Scientist: How does the starting nanobody sit on its target, a GIY-YIG nuclease family protein from Gammaproteobacteria?

Target: MAWSVYIILASDGSLYTGITTDICRRYRQHATGAGAKYFHRGRRPLRVLYRETGHTKSSASRREAAIKQLPRLQKWRLIEAHVT

Starting binder: QLQLVESGGGLVQAGGSLRLSCTASGSTDDMGWFRQGPGKEREFVASIRWSSGRTYYADSVKGRFTISRDNAKNTLYLQMNSLKSEDTAVYYCAAFRLYDPPTAKIHWGKGTRVTVSS

The predicted pose of the binder on its target:
């Protein structure tokens, strides 16, 4: 089963990084309160800004950790380069 | 519209130093420096979280470059020491505001050229 690394724009302008085998299902979980606690304090997901498909679980986990260490400005640069 | 004005670029010999400046026309949440060398993609150099002053550096510049700020002047600095020919690039000031529209991108300055001669 292929894993994806993703970044979600949250309603407070922050960026959430996660991994999943099914981005659509995971996004719905976040949006309905069944997902990460990050989205439980009035913070809602707005949309997926970035995805890397084709990972194994272990490579997705390493990439997720690496992205989480990045300063916010560098996360936005990653998103900008991917979409444009 | 946030404006970023850079200065301080120029020609310098290897081993030398330069100080770059960038003044923002309004408040920002993050500011930093990226650079683009010949035939390369724009790469991260350093950033500062404006509220806390916390700094981040690319591995290639750690120990040689220092990012700093002056809150009163909305001004970002990059002190570049022990310059190498590999540091030759156009240096871009970058800024981000949390409350820009969701489609808003990083705000970029026009860039200032740094050339390191051997």
């Amino acid at each position: 089963m292929a894993w994806s690394v993703y970044i979600i724009l949250a309603s407070d302008g922050s960026l959430y990084t996660g991994i999943t085998t099914d981005i659509c299902r995971r996004y719905r979980q976040h949006a309905t309160g069944a997902g990460a606690k990050y989205f439980h304090r009035g913070r809602r997901p707005l949309r997926v800004l970035y995805r890397e498909t084709g990972h194994t679980k272990s490579s997705a986990s390493r990439r997720e950790a690496a992205i989480k260490q990045l300063p916010r400005l560098q996360k936005w640069r990653l998103i900008e380069a991917h979409v444009t | 519209q946030l404006q970023l004005v850079e200065s301080g670029g120029g020609l310098v010999q290897a081993g030398g130093s330069l100080r770059l400046s960038c003044t923002a026309s309004g408040s920002t949440d993050d500011m930093g420096w990226f650079r683009q060398g010949p035939g390369k993609e724009r790469e991260f150099v350093a950033s500062i979280r404006w509220s806390s002053g916390r700094t981040y550096y690319a591995d290639s510049v750690k120990g040689r470059f220092t990012i700093s700020r002056d809150n009163a002047k909305n001004t970002l600095y990059l002190q570049m020491n022990s310059l190498k020919s590999e540091d030759t690039a156009v240096y871009y000031c970058a800024a981000f505001r949390l409350y820009d529209p969701p489609t808003a991108k990083i705000h970029w300055g026009k860039g200032t050229r740094v050339t390191v001669s051997s």

Colleague: Every structure and binding outcome here is computed, not measured. Numbering runs sequentially along each chain, without an antibody scheme.

The binder lies against a target helix. Its Phe34, Ser47, Ala94 and Ile106 surround target Leu73, while its Phe96 and Ile106 meet target Trp76. Binder Phe44 and Tyr56 rest on target Pro71, just before the helix. Binder Asp30 forms a salt bridge with target Arg72, and binder Trp108 hydrogen-bonds to target Glu80.

Scientist: Can the L98D+T103I mutant out-bind the start?

Colleague: No, it is predicted to fall short. Binder Leu98 lies against target Gly13 and Arg72, while binder Thr103 has no lasting contact. The mutant has no reliable pose, so nothing shows the new aspartate pairing with that arginine. Losing leucine's nonpolar surface may matter.

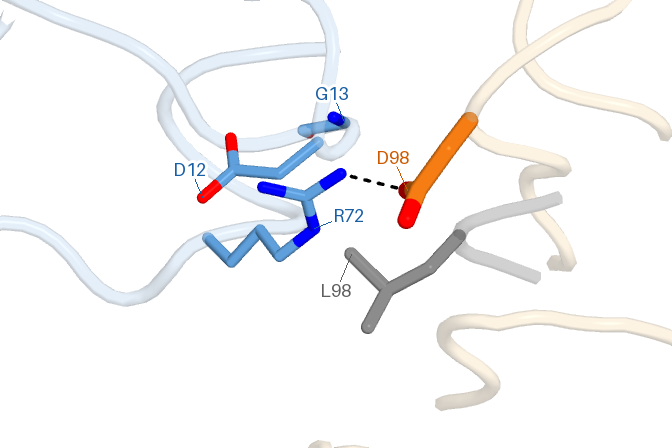
L98D beside target Asp12, Gly13 and Arg72, with the old side chain gray, the new one orange and target residues blue. Dashes in these pictures mark polar contacts in a single prediction; only those that persist from model to model count as bonds in the text.

Scientist: Does D30L+Y56A gain or lose affinity?

Colleague: It loses predicted affinity and cannot be placed confidently. Leucine cannot keep the salt bridge to target Arg72, and alanine lacks the ring that rests on target Pro71. Either loss could be responsible.

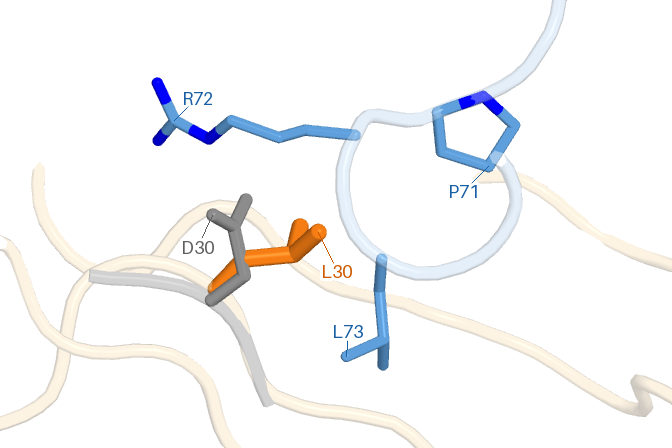
D30L, laid onto the earlier pose, near target Pro71, Arg72 and Leu73.

Scientist: Does D30Y+Y56E make the binder stick better?

Colleague: No, modelled binding is worse, and the pose is uncertain. The binder still has an acid and a ring, but they trade places. That probably suits neither target Arg72, which loses its charged partner, nor nonpolar target Pro71.

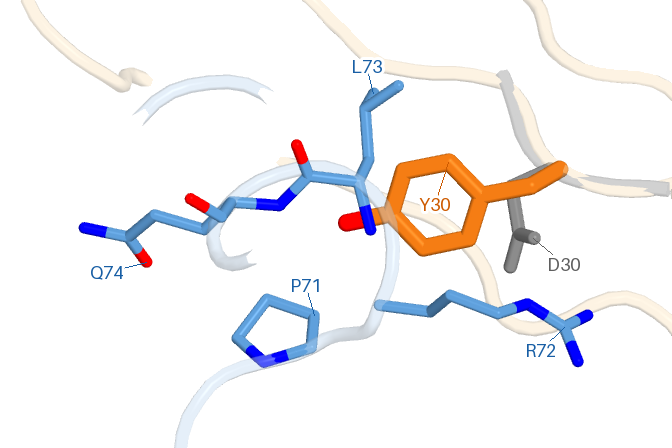
D30Y on the earlier pose, with target Pro71 through Gln74.

Scientist: Can T28P+T103V beat the start?

Colleague: Yes, it is predicted to, and it becomes the current lead. Neither position touches the target steadily before or after, though binder Trp108 now also presses against target Glu80. Proline may stiffen the binder's first loop, but direct contacts explain little, and neither substitution can be credited alone.

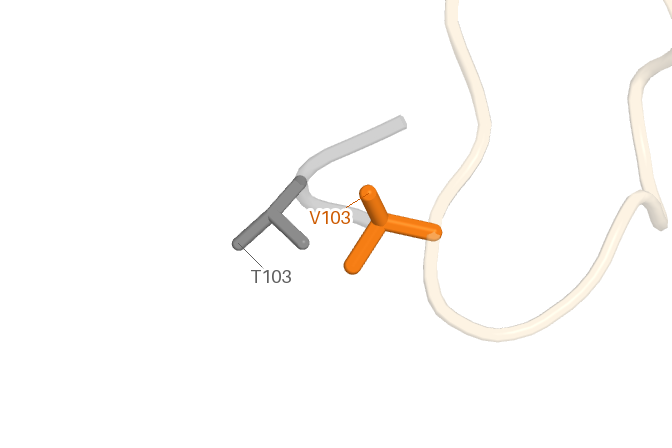
T103V, with the old binder laid onto the new pose and no target residue close enough to draw.

Scientist: Does affinity rise or fall with F96S+L98A?

Colleague: Neither; computed affinity is about the same, so the current lead stays. Binder Ser96 meets target Trp76, as phenylalanine does. Binder Ala98 sits against target Gly13, where leucine only grazes Gly13 and Arg72. Large side chains seem dispensable at these two positions.

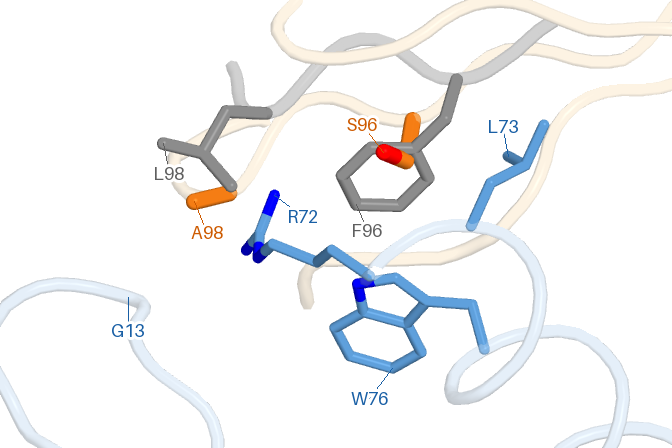
F96S+L98A with target Gly13, Arg72, Leu73 and Trp76.

Scientist: Does R49D+Y56M improve binding?

Colleague: No, predicted binding is far worse, with no dependable pose. Binder Arg49 lies against target Arg72 despite their like charges, so an acid looks attractive on paper. But aspartate is much shorter, and methionine replaces the flat ring on target Pro71. Lost packing may outweigh any electrostatic benefit.

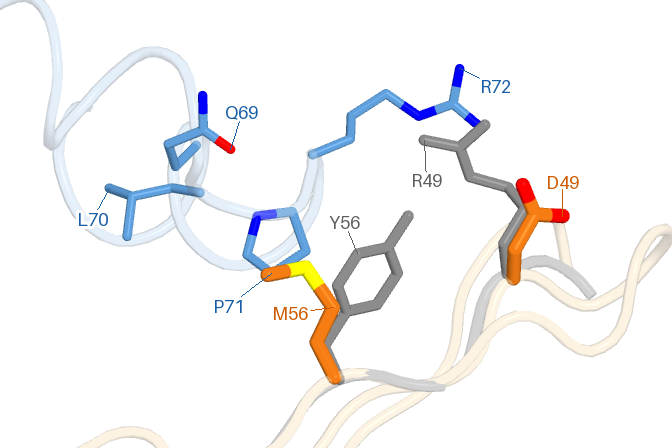
R49D+Y56M on the earlier pose, near target Gln69 through Arg72.

Scientist: Can M31L+I106K out-bind the current lead?

Colleague: No, it is expected to fall far short, and it finds no convincing pose. Binder Met31 only brushes target Leu73, whereas binder Ile106 fits against target Leu73, Trp76 and Arg77. The lysine is the likelier culprit, bringing positive charge into a largely nonpolar patch beside an arginine.

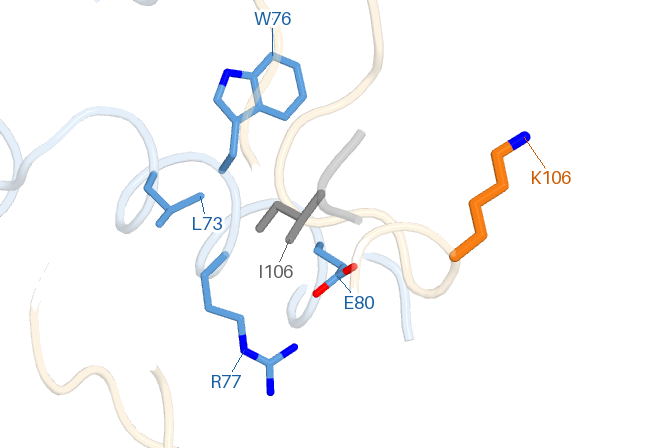
I106K on the earlier pose, facing target Leu73, Trp76, Arg77 and Glu80.

Scientist: Is affinity gained or lost with R49Q+I106N?

Colleague: Much is lost in the prediction, and the placement is unreliable. Glutamine removes the like charge beside target Arg72 but shortens the side chain. Asparagine puts a polar amide against target Leu73 and Trp76, where even uncharged polarity may be unwelcome.

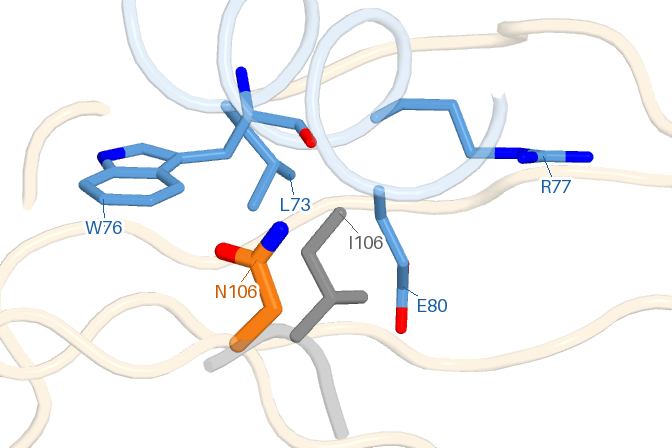
I106N with target Leu73, Trp76, Arg77 and Glu80.

Scientist: Does F96E+L98Y give a better grip?

Colleague: No, modelled binding is much worse, and no trustworthy pose emerges. Glutamate replaces the ring against target Trp76, and tyrosine adds bulk near target Gly13 and Arg72. Since serine and alanine are tolerated here, added charge or crowding is a likelier cause than losing the original side chains.

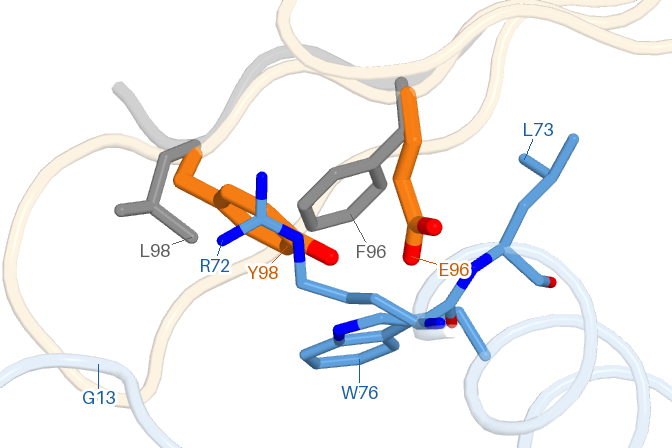
F96E+L98Y on the earlier pose, with target Gly13, Arg72, Leu73 and Trp76.

Scientist: Can A95M+I106E overtake the current lead?

Colleague: No, its predicted binding falls far behind, without a settled pose. Methionine enlarges binder Ala95, which just reaches target Leu73. Glutamate could in principle pair with target Arg77, but it probably makes a poor replacement for isoleucine against target Leu73 and Trp76.

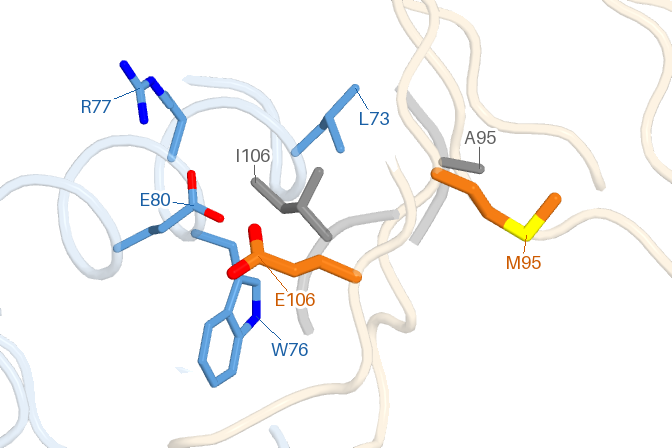
A95M+I106E on the earlier pose, near target Leu73, Trp76, Arg77 and Glu80.

Scientist: Does F96L+Y99I gain or lose affinity?

Colleague: It gains a great deal of predicted affinity and becomes the current lead. Binder Phe96 meets only target Trp76, whereas Leu96 reaches target Arg72 too. A branched aliphatic side chain may fit better between the indole and the arginine's hydrocarbon stem. Binder position 99 has no steady contact either way, but it could contribute indirectly.

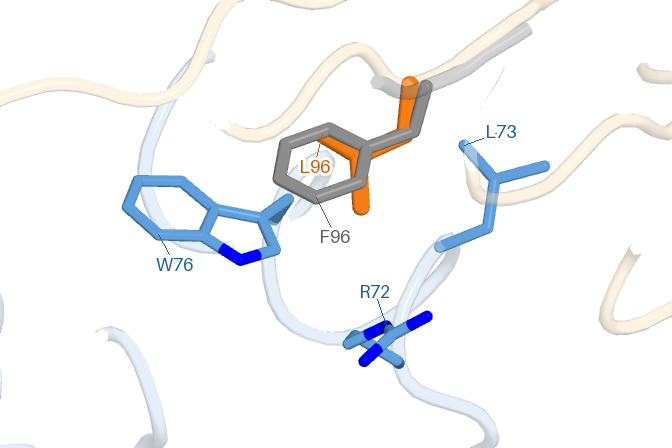
F96L with target Arg72, Leu73 and Trp76.

Scientist: Does R49D+P102W help the binder hold on?

Colleague: No, computed binding is far worse. Binder Asp49 only skims target Pro71 and Arg72, where arginine lies against Arg72. Binder Trp102, like the proline, hardly reaches target Leu9. Elsewhere, binder Phe44 leaves target Pro71, binder Ser47 leaves target Leu73, and the hydrogen bond to target Glu80 disappears, suggesting a general loosening.

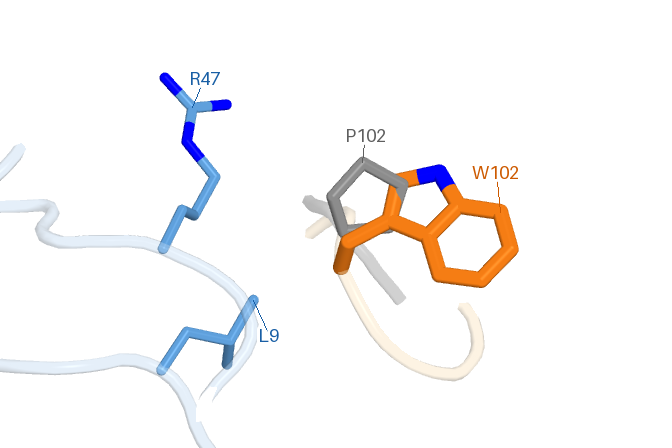
P102W near target Leu9 and Arg47.

Scientist: Can S47N+L96V out-bind the current lead?

Colleague: No, it is predicted to fall far short. Binder Asn47 keeps serine's contact with target Leu73 and adds hydrogen bonds to the backbone of target Arg72 and Leu73, while binder Arg42 and Arg49 also bond to target backbone. However, binder Val96 retains only target Trp76, binder Ile106 loses target Leu73, and binder Trp108 loses target Arg77 and its bond to Glu80. The new bonds apparently cannot repay those losses.

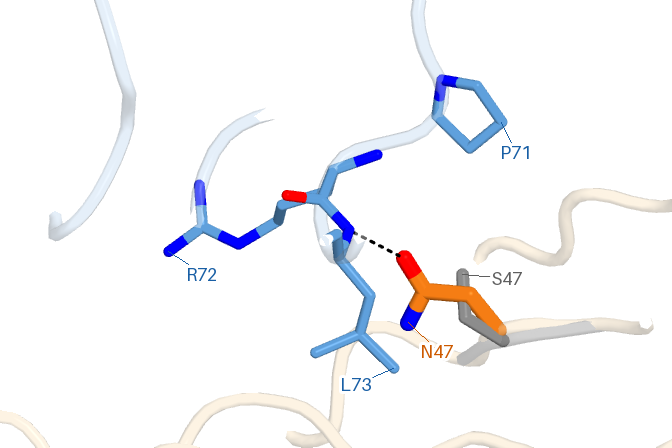
S47N, with the old binder laid onto the new pose, beside target Pro71, Arg72 and Leu73.

Scientist: Which way does affinity move with D30Y+R49Q?

Colleague: Sharply down in the prediction, with no reliable pose. Both substitutions alter partners of target Arg72, removing the salt bridge from binder Asp30 and replacing the long side chain of binder Arg49. Relieving the like charges does not appear to compensate.

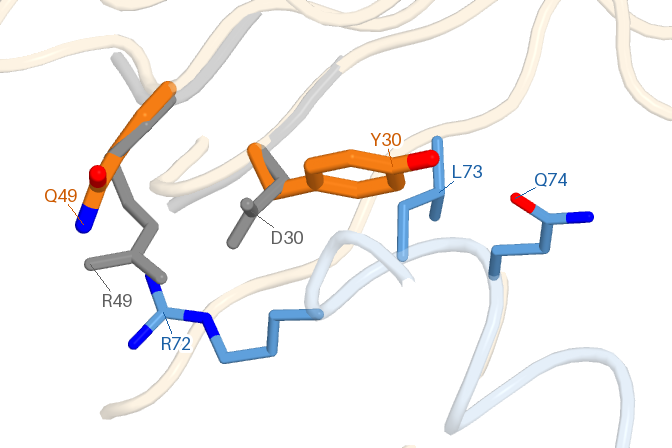
D30Y+R49Q on the earlier pose, with target Arg72, Leu73 and Gln74.

Scientist: Does R49S+P101D make the binder stick better?

Colleague: No, it is expected to bind worse. Binder Ser49 loses arginine's contact with target Arg72, which again suggests that reach matters. Binder position 101 has no steady contact before or after, although removing its proline could change the loop.

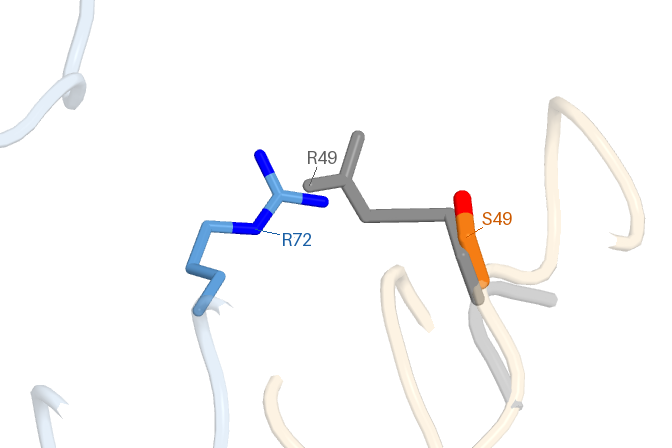
R49S beside target Arg72.

Scientist: Can L96F+L98P beat the current lead?

Colleague: No, it roughly ties in predicted binding and is not carried forward. The pose is different: binder Phe96 meets target Leu9, Arg47 and Leu49 in place of Arg72 and Trp76, and binder Pro98 loses leucine's contact with target Arg72. The tie therefore says little about how these residues suit the original site.

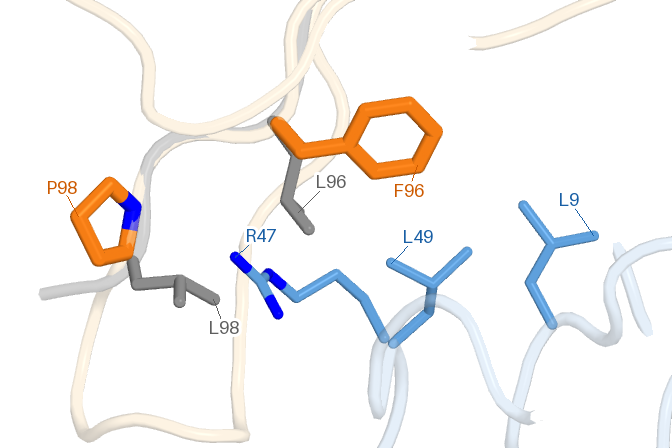
L96F+L98P, with the old binder laid onto the new pose, near target Leu9, Arg47 and Leu49.

Scientist: Does D30S+G32S gain or lose affinity?

Colleague: It loses a lot of modelled affinity and cannot be positioned confidently. Serine lacks the charge that pairs binder Asp30 with target Arg72. Binder Gly32 lightly touches target Leu73, so even a small side chain might crowd that spot.

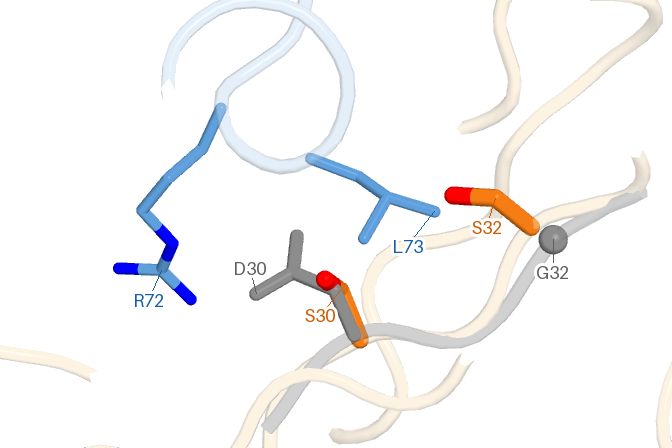
D30S+G32S on the earlier pose, with target Arg72 and Leu73.

Scientist: Does D29K+G32E improve binding?

Colleague: No, predicted binding is far worse, and the pose is unresolved. Binder Asp29 grazes target Arg72, which lysine may repel. Glutamate at binder position 32 brings both bulk and charge toward target Leu73, probably a poor match for that hydrocarbon side chain.

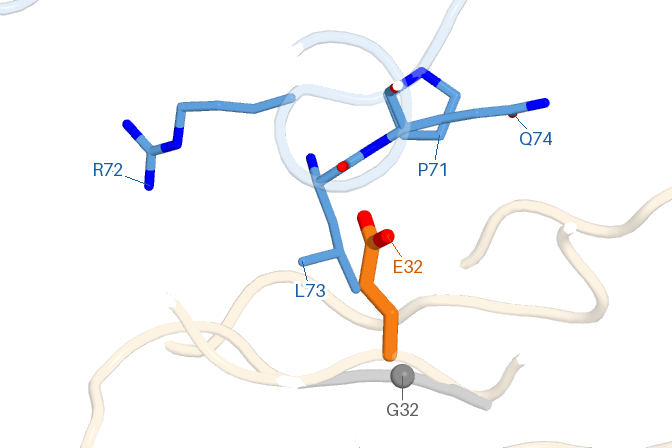
G32E on the earlier pose, near target Pro71 through Gln74.

Scientist: Can A95G+L96I out-bind the current lead?

Colleague: No, the prediction is about level, so the lead stays. Binder Gly95 just touches target Leu73, which alanine does not steadily do. Binder Ile96 keeps target Trp76 and trades Arg72 for Leu73. Binder Leu98, Pro101 and Pro102 pick up target Trp76, Gly13 and Leu46 respectively, while binder Ile106 loses Trp76. The packing seems redistributed without net benefit.

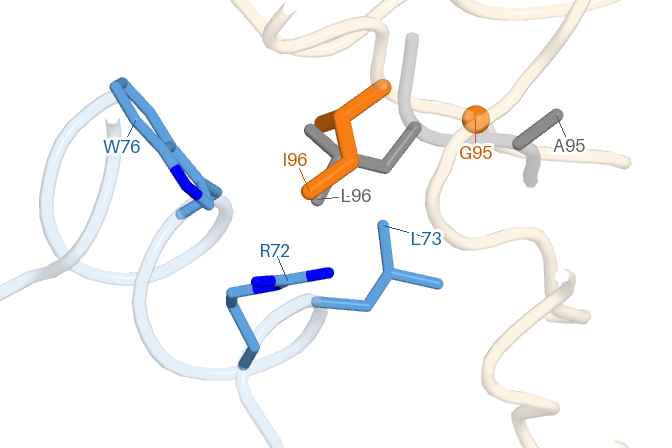
A95G+L96I with target Arg72, Leu73 and Trp76.

Scientist: Which design ranks best overall?

Colleague: The one carrying T28P+F96L+Y99I+T103V. It is predicted to bind far better than the start, with moderate confidence in its interface.

Its sequence is: QLQLVESGGGLVQAGGSLRLSCTASGSPDDMGWFRQGPGKEREFVASIRWSSGRTYYADSVKGRFTISRDNAKNTLYLQMNSLKSEDTAVYYCAALRLIDPPVAKIHWGKGTRVTVSS

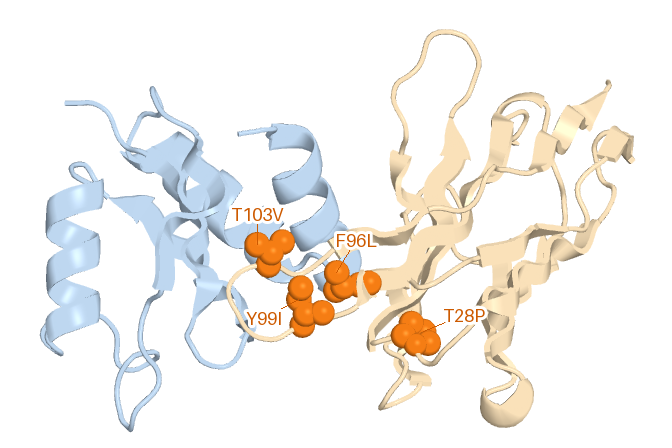
The whole final complex, with the target pale blue, the binder pale orange and side chains that differ from the start as orange spheres.

Scientist: What does this target want from a binder?

Colleague: The predictions favor mostly nonpolar cover for target Leu73 and Trp76, with binder Phe34 and Ser47 on the leucine, Leu96 and Ala104 on the tryptophan, and Ile106 spanning both. Binder position 96 tolerates several uncharged residues, with leucine in the best design. They also favor keeping the binder's aromatic rim: Phe44 and Tyr56 on target Pro71, and Trp108 on target Arg77 and Glu80. Around target Arg72, they favor an acid at binder position 30 and the long arginine at 49, despite its charge.

They disfavor polar or charged residues at binder position 106, an acid at 96, a side chain at 32, shortening 49, and trading packing for extra hydrogen bonds. Because every mutant pairs two substitutions, each single-position preference remains an inference.